Q: What is the target, and where does the binder sit on it?

A: It is FlhD, a flagellar transcriptional regulator from Burkholderia mallei. The binder, an antibody Fv, sits on a mostly helical patch. Every structure and binding effect here is computed, and none is measured.

Q: Here is the target sequence: MSATSEMLAEINEVNLSYLLLAQRLLREDKAMGMFRMGISEELADVLVNLTLAQTVKLAASNQMLCRFRFDDHALLSSLADKGRSSAVSHAHSAILMAGQPVESLR

And here is the starting design: VH: QVELVQSGAEVKKPGESLKISCKGSGYINFQYSIGWVRQAPGKGLEWMGEILIKYGVIEYSPSFQGQVTISADKSISTAYLQWSSLKASDTAMYYCARLDLLHLPLDYWGQGTLVTVSS VL: DIALTQPASVSGSPGQSITISCTGTSSDVEDLEYLSWYQQHPGKAPKLMIYEVSKRPSGVSNRFSGSKSGNTASLTISGLQAEDEADYYCSSGSDSLDYIVFGGGTKLTVL

Predicted complex (target, then binder):
């Protein structure tokens, strides 16, 4: 198996772990699961109703299904700046807690 | 090379508990689950359920939901099928088999575990 | 909900071709896209012969072929041999279901 094939297999495994975690969170508490995953109710309803076979097929992609919830590179740079920890921690918490609306802001 | 090795035959009385095992080797766990198939004497094959060992995800056939417990120990790549109280009607051959969740065949089978429940 | 019906028995002579049918309900036609066939000799575990209707796994003779028409899948065995005498099961899974269904099985007798 080539190094490229191993990386694609790793992408598939991350995707599967991500989907299974999403389903588990949503089944435990839908509102909190949506908040932690940063997804709309429409997407949450689709994910929680996927069969295991459908979930595995979706995970078997050459692309990561999960993505950074931050689109702002300046904010990511500020999170890396340890000399300003209190402001960075506050901004980090607010952005992560609000990151769900990225798809549904409006 | 994929190999599924099951625990040995069991002779039990009604009301006793039982846990049988299926140890797998030589396969990637990402897309493959281990399924359990029952075959009563002289009868056909029946799907009982499956487990995706690495992730602990279990699915039961509607006919067997609440009737058996499927579990695993991922550290030794072993799936289990368990009864809390056996009935005479549980007398059957039990196979484990590897299910490819992308293509849905049972492509490798264990040798079977014969369970006999009689008074 | 998938239900699969097979004839109880089929017979043929050495060298002939025979066909074993597996019929699902009409509402489940697309679910037969994942239809598999298994051969089981007495006292042995089943062996996968065909998957996804017509695909042969490595090591299975090209005398075995599968096809589908409507809601009926078929396993065809050409050049029938004595060792082909066994029970044959179809099975189907579906992307929309979390379980597998088996047909009732067909006993093939080689006369």
């Amino acid at each position: 198996m080539s190094a490229t094939s191993e990386m694609l297999a790793e992408i598939n495994e991350v995707n599967l772990s991500y989907l299974l975690l999403a389903q588990r969170l949503l089944r435990e508490d839908k509102a909190m699961g949506m908040f932690r995953m940063g997804i709309s109710e429409e997407l949450a309803d689709v994910l929680v109703n996927l069969t295991l076979a459908q979930t595995v097929k979706l995970a078997a992609s050459n692309q990561m299904l999960c993505r950074f919830r931050f689109d702002d590179h300046a904010l990511l740079s500020s999170l890396a700046d340890k000399g300003r920890s209190s402001a960075v921690s506050h901004a980090h918490s607010a952005i992560l807690m609000a990151g769900q609306p990225v798809e549904s802001l409006r | 090379q994929v190999e599924l090795v099951q625990s040995g035959a069991e002779v039990k009385k009604p009301g006793e508990s039982l846990k049988i095992s299926c140890k797998g080797s030589g396969y990637i766990n990402f897309q493959y689950s281990i399924g359990w198939v029952r075959q009563a004497p002289g009868k056909g094959l029946e799907w009982m359920g499956e487990i995706l060992i690495k992730y602990g995800v279990i699915e039961y056939s509607p006919s067997f939901q609440g009737q058996v417990t499927i579990s695993a120990d991922k550290s030794i790549s072993t799936a289990y099928l368990q009864w809390s109280s056996l009935k005479a009607s549980d007398t059957a051959m039990y196979y484990c088999a590897r299910l490819d969740l992308l293509h849905l065949p049972l492509d490798y089978w264990g040798q079977g575990t014969l369970v006999t429940v009689s008074s | 909900d998938i239900a699969l019906t097979q004839p109880a028995s089929v017979s043929g002579s050495p060298g002939q071709s025979i066909t074993i049918s597996c019929t699902g309900t009409s509402s489940d036609v697309e679910d037969l896209e994942y239809l598999s066939w298994y051969q089981q000799h007495p006292g042995k575990a089943p062996k996968l012969m065909i998957y996804e209707v017509s695909k042969r796994p490595s090591g299975v003779s090209n005398r075995f072929s599968g096809s589908k028409s409507g809601n009926t899948a078929s396993l065809t065995i050409s050049g029938l041999q004595a060792e082909d005498e066994a029970d044959y099961y179809c099975s189907s899974g579906s992307d929309s279901l979390d379980y597998i269904v088996f047909g009732g099985g067909t006993k093939l007798t080689v006369l």

Which residues meet?

A: Numbering runs sequentially along each chain, and antibody residues are marked heavy or light. Heavy Phe30, Lys54 and Tyr55 face the target helix running through Asn12 to Leu20. Heavy Leu101 and Leu102 and light Asp95 and Asp98 face a second target stretch, Thr51 to Ala60.

Q: Does heavy V57F with light Y34W/L97N make a stronger binder, a weaker one, or no change?

A: A weaker one, by prediction. Heavy Val57 lies against target Leu20 and Leu52, and light Tyr34 hydrogen-bonds to target Lys57. Larger rings may crowd these spots, but the variant cannot be placed reliably, so its contacts are unknown. The start remains the working design.

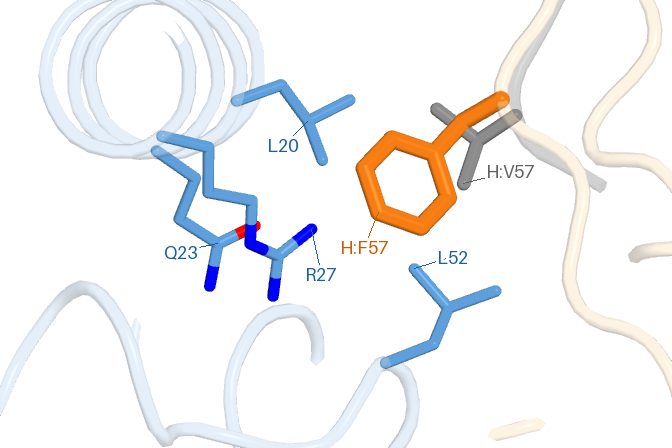
Heavy V57F, old side chain gray and new orange, with target Leu20, Gln23, Arg27 and Leu52 in blue. In every panel, a dashed line is a polar contact in that particular model; the discussion ignores those that don't recur across predictions.

Q: Is binding lower or higher after heavy F30E/V57I/L102D?

A: Much lower, as modelled, with no dependable pose. Heavy Phe30 ordinarily covers target Asn12, Glu13, Leu16 and Ala60, while heavy Leu102 covers target Val56, Lys57 and Ala60. Burying acids on these partly greasy surfaces is probably costly, especially near target Glu13.

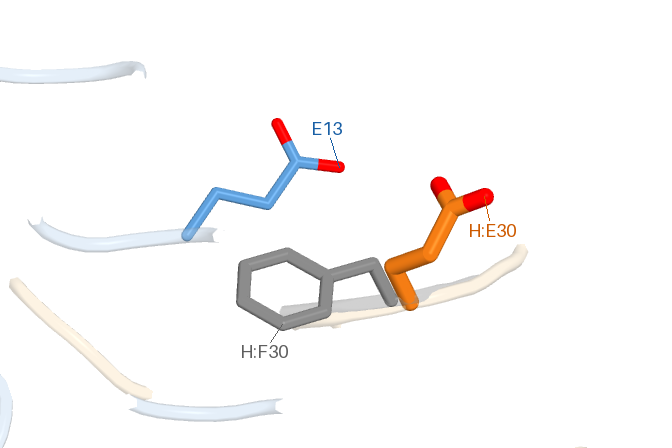
Heavy F30E near target Glu13, with the old binder laid onto the new pose.

Q: What's the verdict on heavy F30V/Q31L with light D98Y?

A: Unfavorable: far weaker predicted binding, and an uncertain placement. Valine lacks the reach of heavy Phe30, and tyrosine may not fit where light Asp98 hydrogen-bonds to the backbone of target Leu52. No single swap can be blamed.

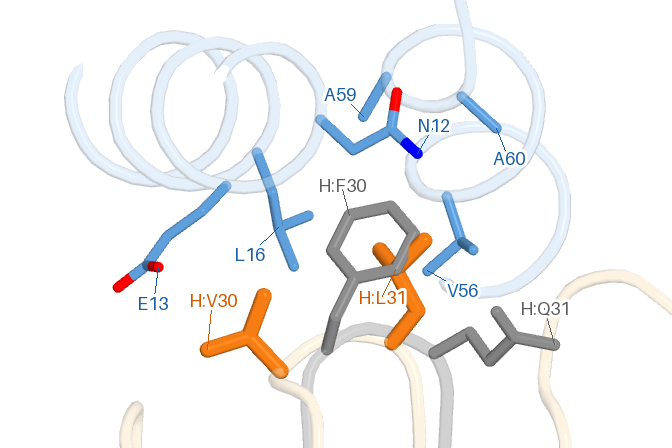
Heavy F30V/Q31L with target Asn12, Glu13, Leu16, Val56, Ala59 and Ala60.

Q: How would you sort heavy Q31E with light S96N/L97S: stronger, weaker or unchanged?

A: Predicted weaker. All three positions only graze the target, before and after. Light Asp98 gains hydrogen bonds, but backbone bonds disappear from heavy Leu102 to target Lys57 and from light Asp95 to target Thr51 and Gln54, suggesting an unhelpful shift of the loops.

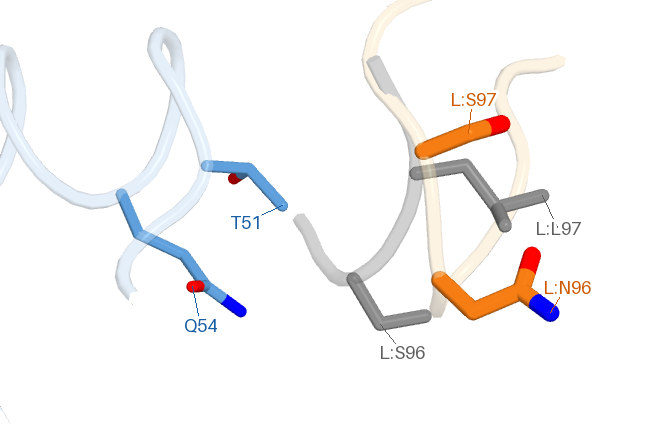
Light S96N/L97S with target Thr51 and Gln54.

Q: Does binding rise or fall with heavy E59L and light D95S?

A: Neither; it is predicted to be essentially the same. Heavy Leu59 still touches target Leu52. Light Ser95 keeps the backbone hydrogen bonds but loses the salt bridge to target Lys57. New contacts, including a hydrogen bond from heavy Tyr55 to target Ser17, may compensate. The swaps are not kept.

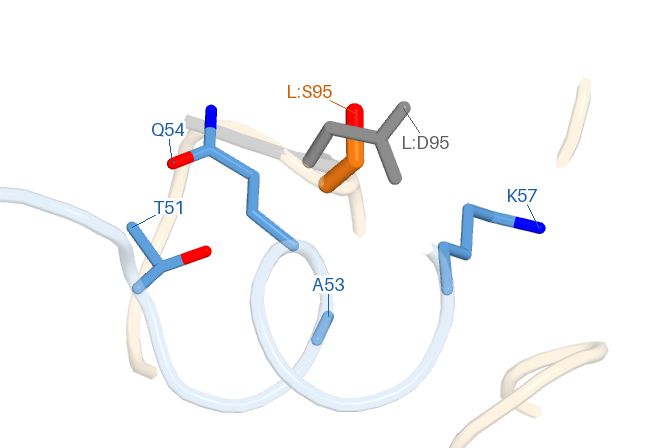
Light D95S with target Thr51, Ala53, Gln54 and Lys57.

Q: What's the verdict on heavy Y55H with light L35I/D95E?

A: Mildly favorable: slightly stronger predicted binding, so this becomes the working design. Heavy His55 keeps tyrosine's contact with target Leu16 and Leu20 and adds hydrogen bonds to target Glu13 and Ser17. A compact polar ring plausibly suits that mixed surface. Light Glu95 retains the salt bridge, and light Ile35 makes no lasting contact.

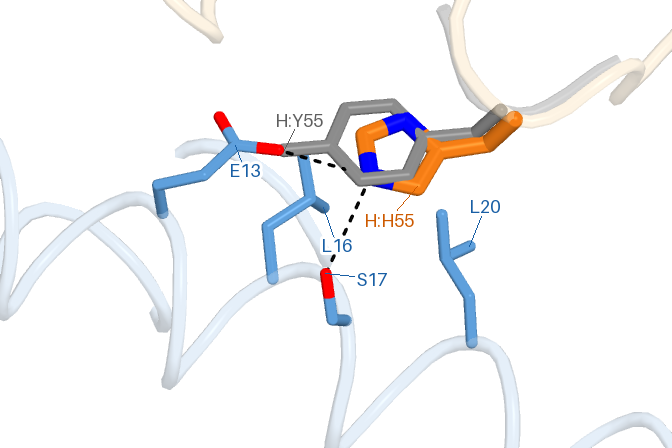
Heavy Y55H with target Glu13, Leu16, Ser17 and Leu20.

Q: Is heavy Q31L/K54G/H55Y stronger, weaker or no different?

A: Weaker, in the prediction. Glycine removes the salt bridge from heavy Lys54 to target Glu13, and heavy Tyr55 bonds to target Ser17 but not Glu13. Heavy Leu31 reaches target Leu16 while heavy Phe30 slips off it. Depriving that target acid of two partners may be the cost.

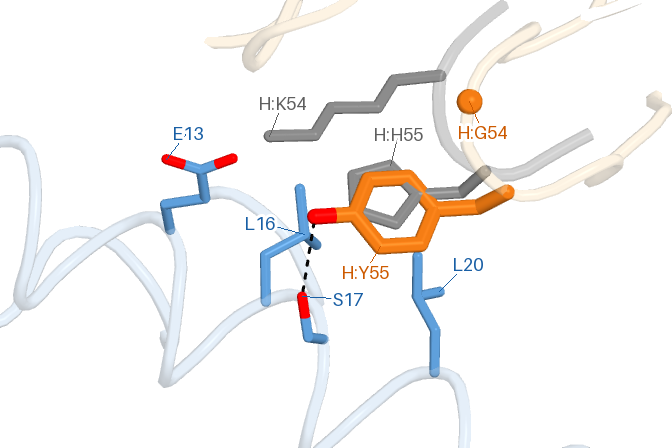
Heavy K54G/H55Y with target Glu13, Leu16, Ser17 and Leu20.

Q: Is binding lower or higher after heavy N29S/F30P with light D98N?

A: Neither; computed binding is about level, and the working design stands. Light Asn98, similar in shape to aspartate, keeps the bond to the backbone of target Leu52. Heavy Pro30 holds target Asn12 and Glu13 but gives up the hydrophobic neighbors. The contacts don't explain why that costs so little.

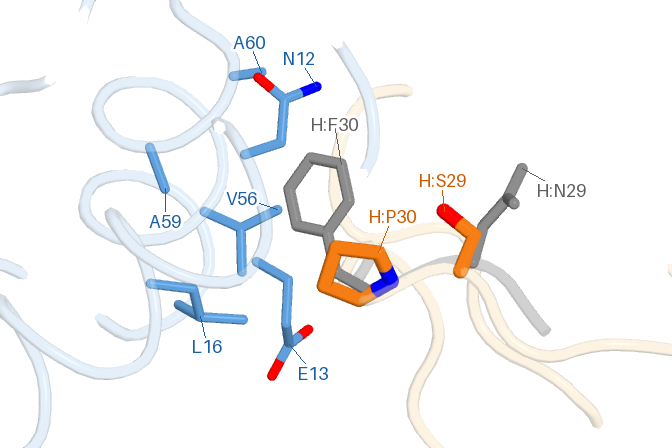
Heavy N29S/F30P with target Asn12, Glu13, Leu16, Val56, Ala59 and Ala60.

Q: How do you judge heavy H55N with light D98T?

A: Unfavorable: binding is expected to be far weaker, and no trustworthy pose emerges. Asparagine offers less surface than histidine to target Leu16 and Leu20. Short, branched threonine may miss the target backbone that aspartate and asparagine both reach.

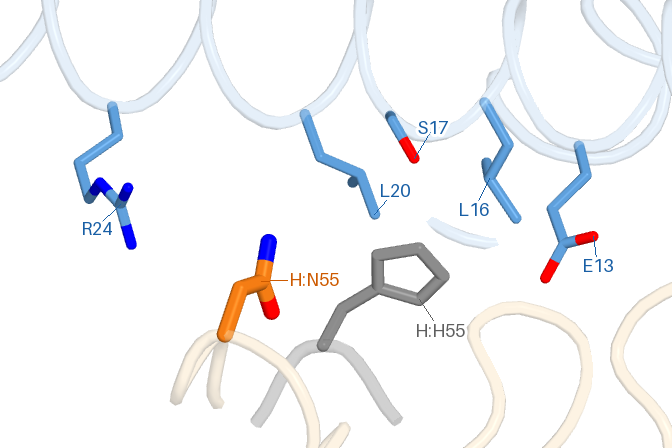
Heavy H55N with target Glu13, Leu16, Ser17, Leu20 and Arg24.

Q: Where does light S96N/Y99I belong: stronger, weaker or unchanged?

A: Predicted stronger, and both swaps join the working design. Light Asn96 hydrogen-bonds to target Gln54, which serine only brushes, and light Asp98 adds a bond to the backbone of target Ala53. Light Ile99 has no stable contact. The earlier variant with light S96N lacks the Gln54 bond, so the surrounding residues probably matter.

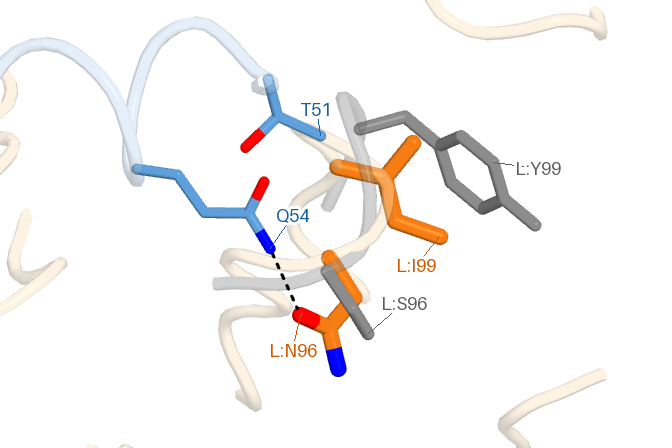
Light S96N/Y99I with target Thr51 and Gln54.

Q: Does binding go down or up with heavy N29S/Q31P and light I100V?

A: Up, as modelled, and all three are carried forward. Heavy Ser29 and Pro31 merely skim target Glu13 and Val56, light Val100 stays off the target, and heavy Leu52 now meets the target's own Leu52. Proline may steady the loop around heavy Phe30, but the contacts explain little.

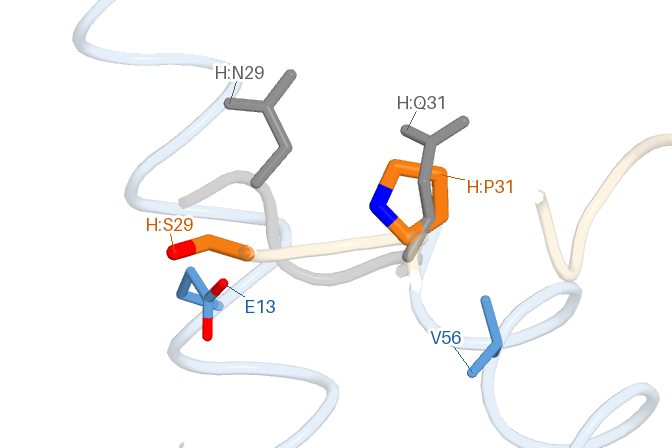
Heavy N29S/Q31P with target Glu13 and Val56.

Q: What's the verdict on heavy L106F with light L97T?

A: Unfavorable: weaker predicted binding. Heavy position 106 stays out of contact, and light position 97 still only grazes target Thr51. The effect looks indirect, since heavy Phe30 loses its hold on target Glu13 and heavy Leu101 leaves target Ala53.

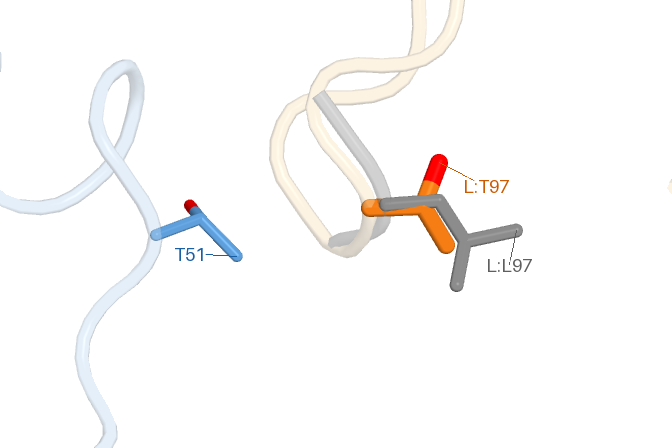
Light L97T with target Thr51.

Q: Stronger, weaker or unchanged for heavy S29N/F30T/H55Y?

A: Far weaker, by prediction. Heavy Phe30 bridges both target stretches, whereas heavy Thr30 holds neither. Heavy Tyr55 hydrogen-bonds to target Glu13 and Ser17, which histidine no longer does in the working design. Those bonds apparently cannot repay the lost packing, which extends to heavy Val57 and Leu101.

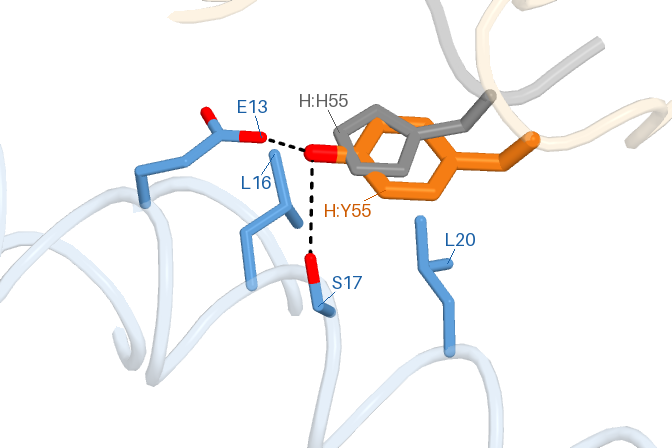
Heavy H55Y with target Glu13, Leu16, Ser17 and Leu20.

Q: Is binding lower or higher after heavy H55V/L102I?

A: Predicted lower. Heavy Val55 keeps target Leu16 and Leu20 but loses Ser17. Heavy Ile102 keeps target Lys57 but loses Val56 and Ala60. Both new side chains branch near the backbone, which suggests that shape matters as well as greasiness.

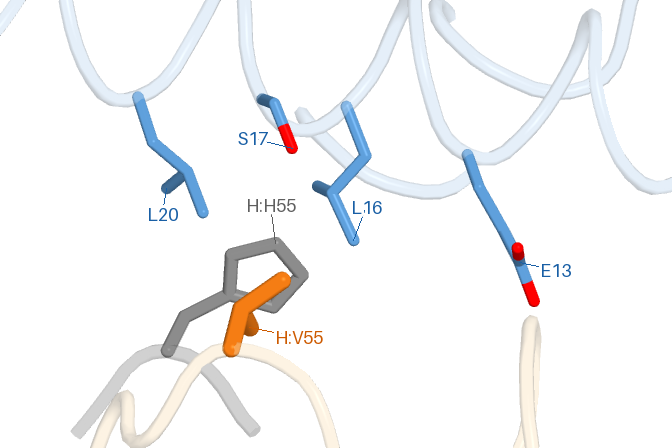
Heavy H55V with target Glu13, Leu16, Ser17 and Leu20.

Q: How does heavy E50M/L101Y with light N96Q fare?

A: Unfavorably, with much weaker computed binding. The longer light Gln96 loses the hydrogen bond to target Gln54. Heavy Met50 and Tyr101 touch the same target residues as before, though heavy Leu102 comes off target Ala60, perhaps pushed by the tyrosine. These changes hardly account for so large a drop.

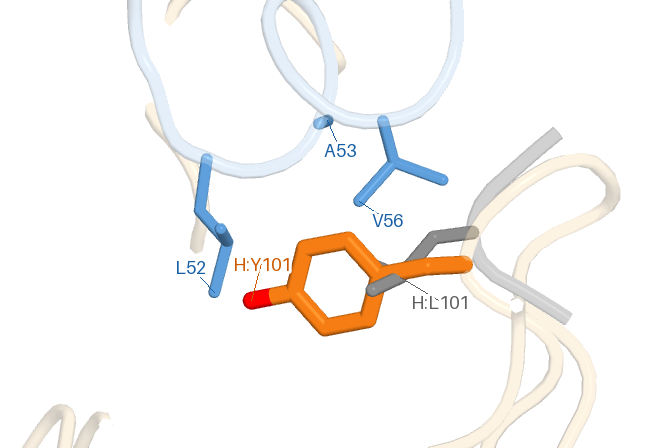
Heavy L101Y with target Leu52, Ala53 and Val56.

Q: Would you class heavy L101V with light N96Y/D98T as stronger, weaker or unchanged?

A: Far weaker in the prediction, with no reliable placement. Valine shortens the side chain resting on target Leu52, Ala53 and Val56. The light swaps replace the hydrogen-bond partners of target Gln54 and the nearby backbone, so packing and polar anchoring may both suffer.

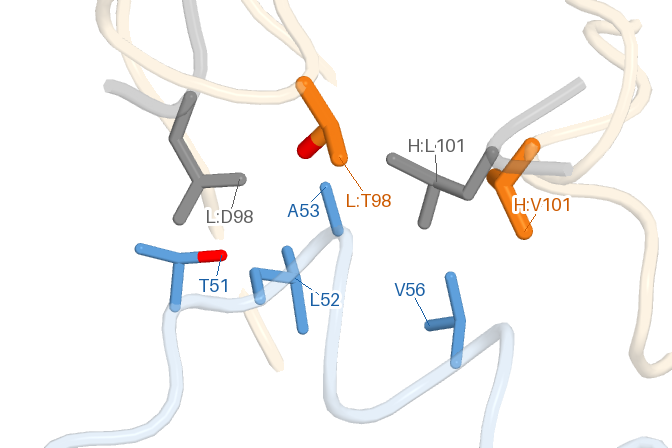
Light D98T and heavy L101V with target Thr51, Leu52, Ala53 and Val56.

Q: Does heavy K54N/H103K with light L97T lower or raise binding?

A: It lowers predicted binding. Neutral heavy Asn54 loses the salt bridge to target Glu13, and heavy Lys103 finds no steady partner. Light Thr97 still just brushes target Thr51. A positive charge seems useful where it can reach the acid.

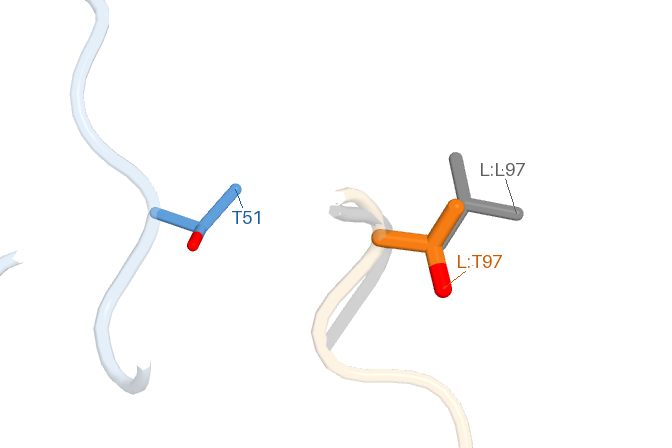
Light L97T with target Thr51.

Q: What's the verdict on heavy F30P/E59L?

A: Unfavorable: weaker modelled binding. Heavy Leu59 preserves contact with target Leu52, but heavy Pro30 retains only target Leu16 from phenylalanine's broad footprint. Each swap appears earlier in a neutral variant, so context probably matters. Here the new proline adjoins heavy Pro31 and may overconstrain the loop.

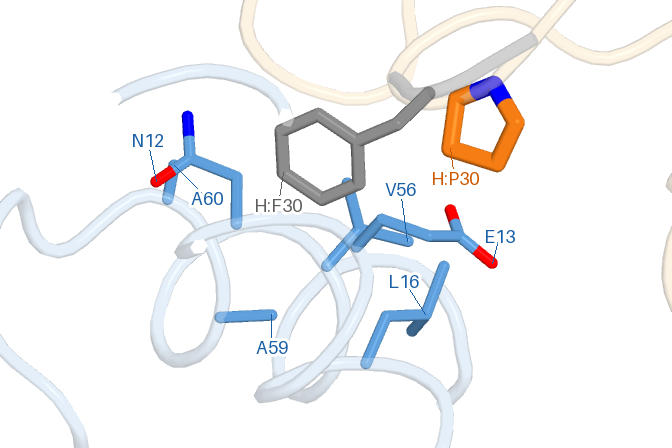
Heavy F30P with target Asn12, Glu13, Leu16, Val56, Ala59 and Ala60.

Q: Does heavy E50Y/V57M/L102W come out stronger, weaker or the same?

A: Far weaker, as predicted, and its pose is unresolved. Heavy Glu50 rests on target Leu52, heavy Val57 on target Leu20, and heavy Leu102 on target Val56, Lys57 and Ala60. Enlarging all three plausibly overfills the interface.

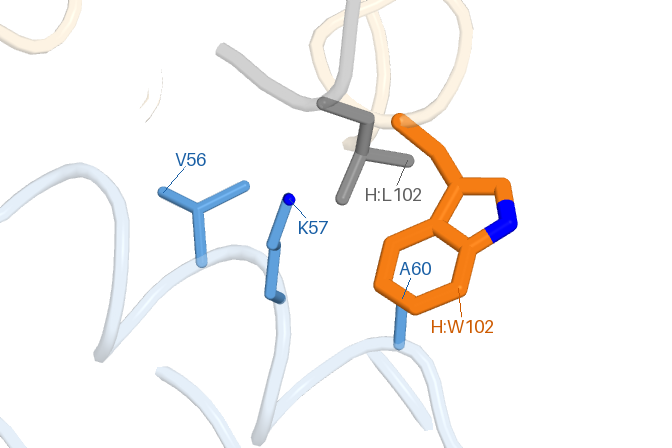
Heavy L102W with target Val56, Lys57 and Ala60.

Q: Which design is best overall?

A: The one carrying heavy N29S/Q31P/Y55H and light L35I/D95E/S96N/Y99I/I100V. It is predicted to bind far better than the start, with moderate confidence in its interface. Its sequence is: VH: QVELVQSGAEVKKPGESLKISCKGSGYISFPYSIGWVRQAPGKGLEWMGEILIKHGVIEYSPSFQGQVTISADKSISTAYLQWSSLKASDTAMYYCARLDLLHLPLDYWGQGTLVTVSS VL: DIALTQPASVSGSPGQSITISCTGTSSDVEDLEYISWYQQHPGKAPKLMIYEVSKRPSGVSNRFSGSKSGNTASLTISGLQAEDEADYYCSSGSENLDIVVFGGGTKLTVL

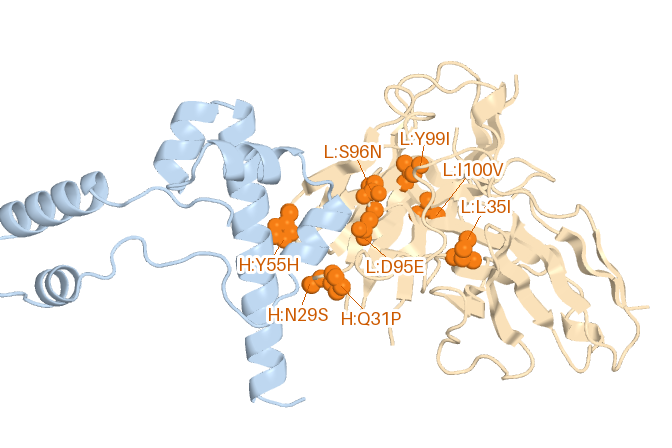
The final complex, target pale blue and binder pale orange, with side chains that differ from the start as orange spheres.

Q: What does this target want from a binder?

A: The predictions favor a closely fitted hydrophobic center. Phenylalanine at heavy 30 spans both target stretches, leucines at heavy 101 and 102 flank target Val56, and histidine at heavy 55 and valine at heavy 57 cover the surface around target Leu20.

Around that center they favor polar partners: heavy Lys54 for target Glu13, light Asn96 for target Gln54, and aspartate, or perhaps asparagine, at light 98 for the target backbone. An acid at light 95 pairs with target Lys57, though one variant does about as well without it.

They disfavor acids or bulkier rings in the center, short branched residues at heavy 30 or light 98, and removing the charge at heavy 54. Because every variant combines swaps, each of these preferences remains an inference.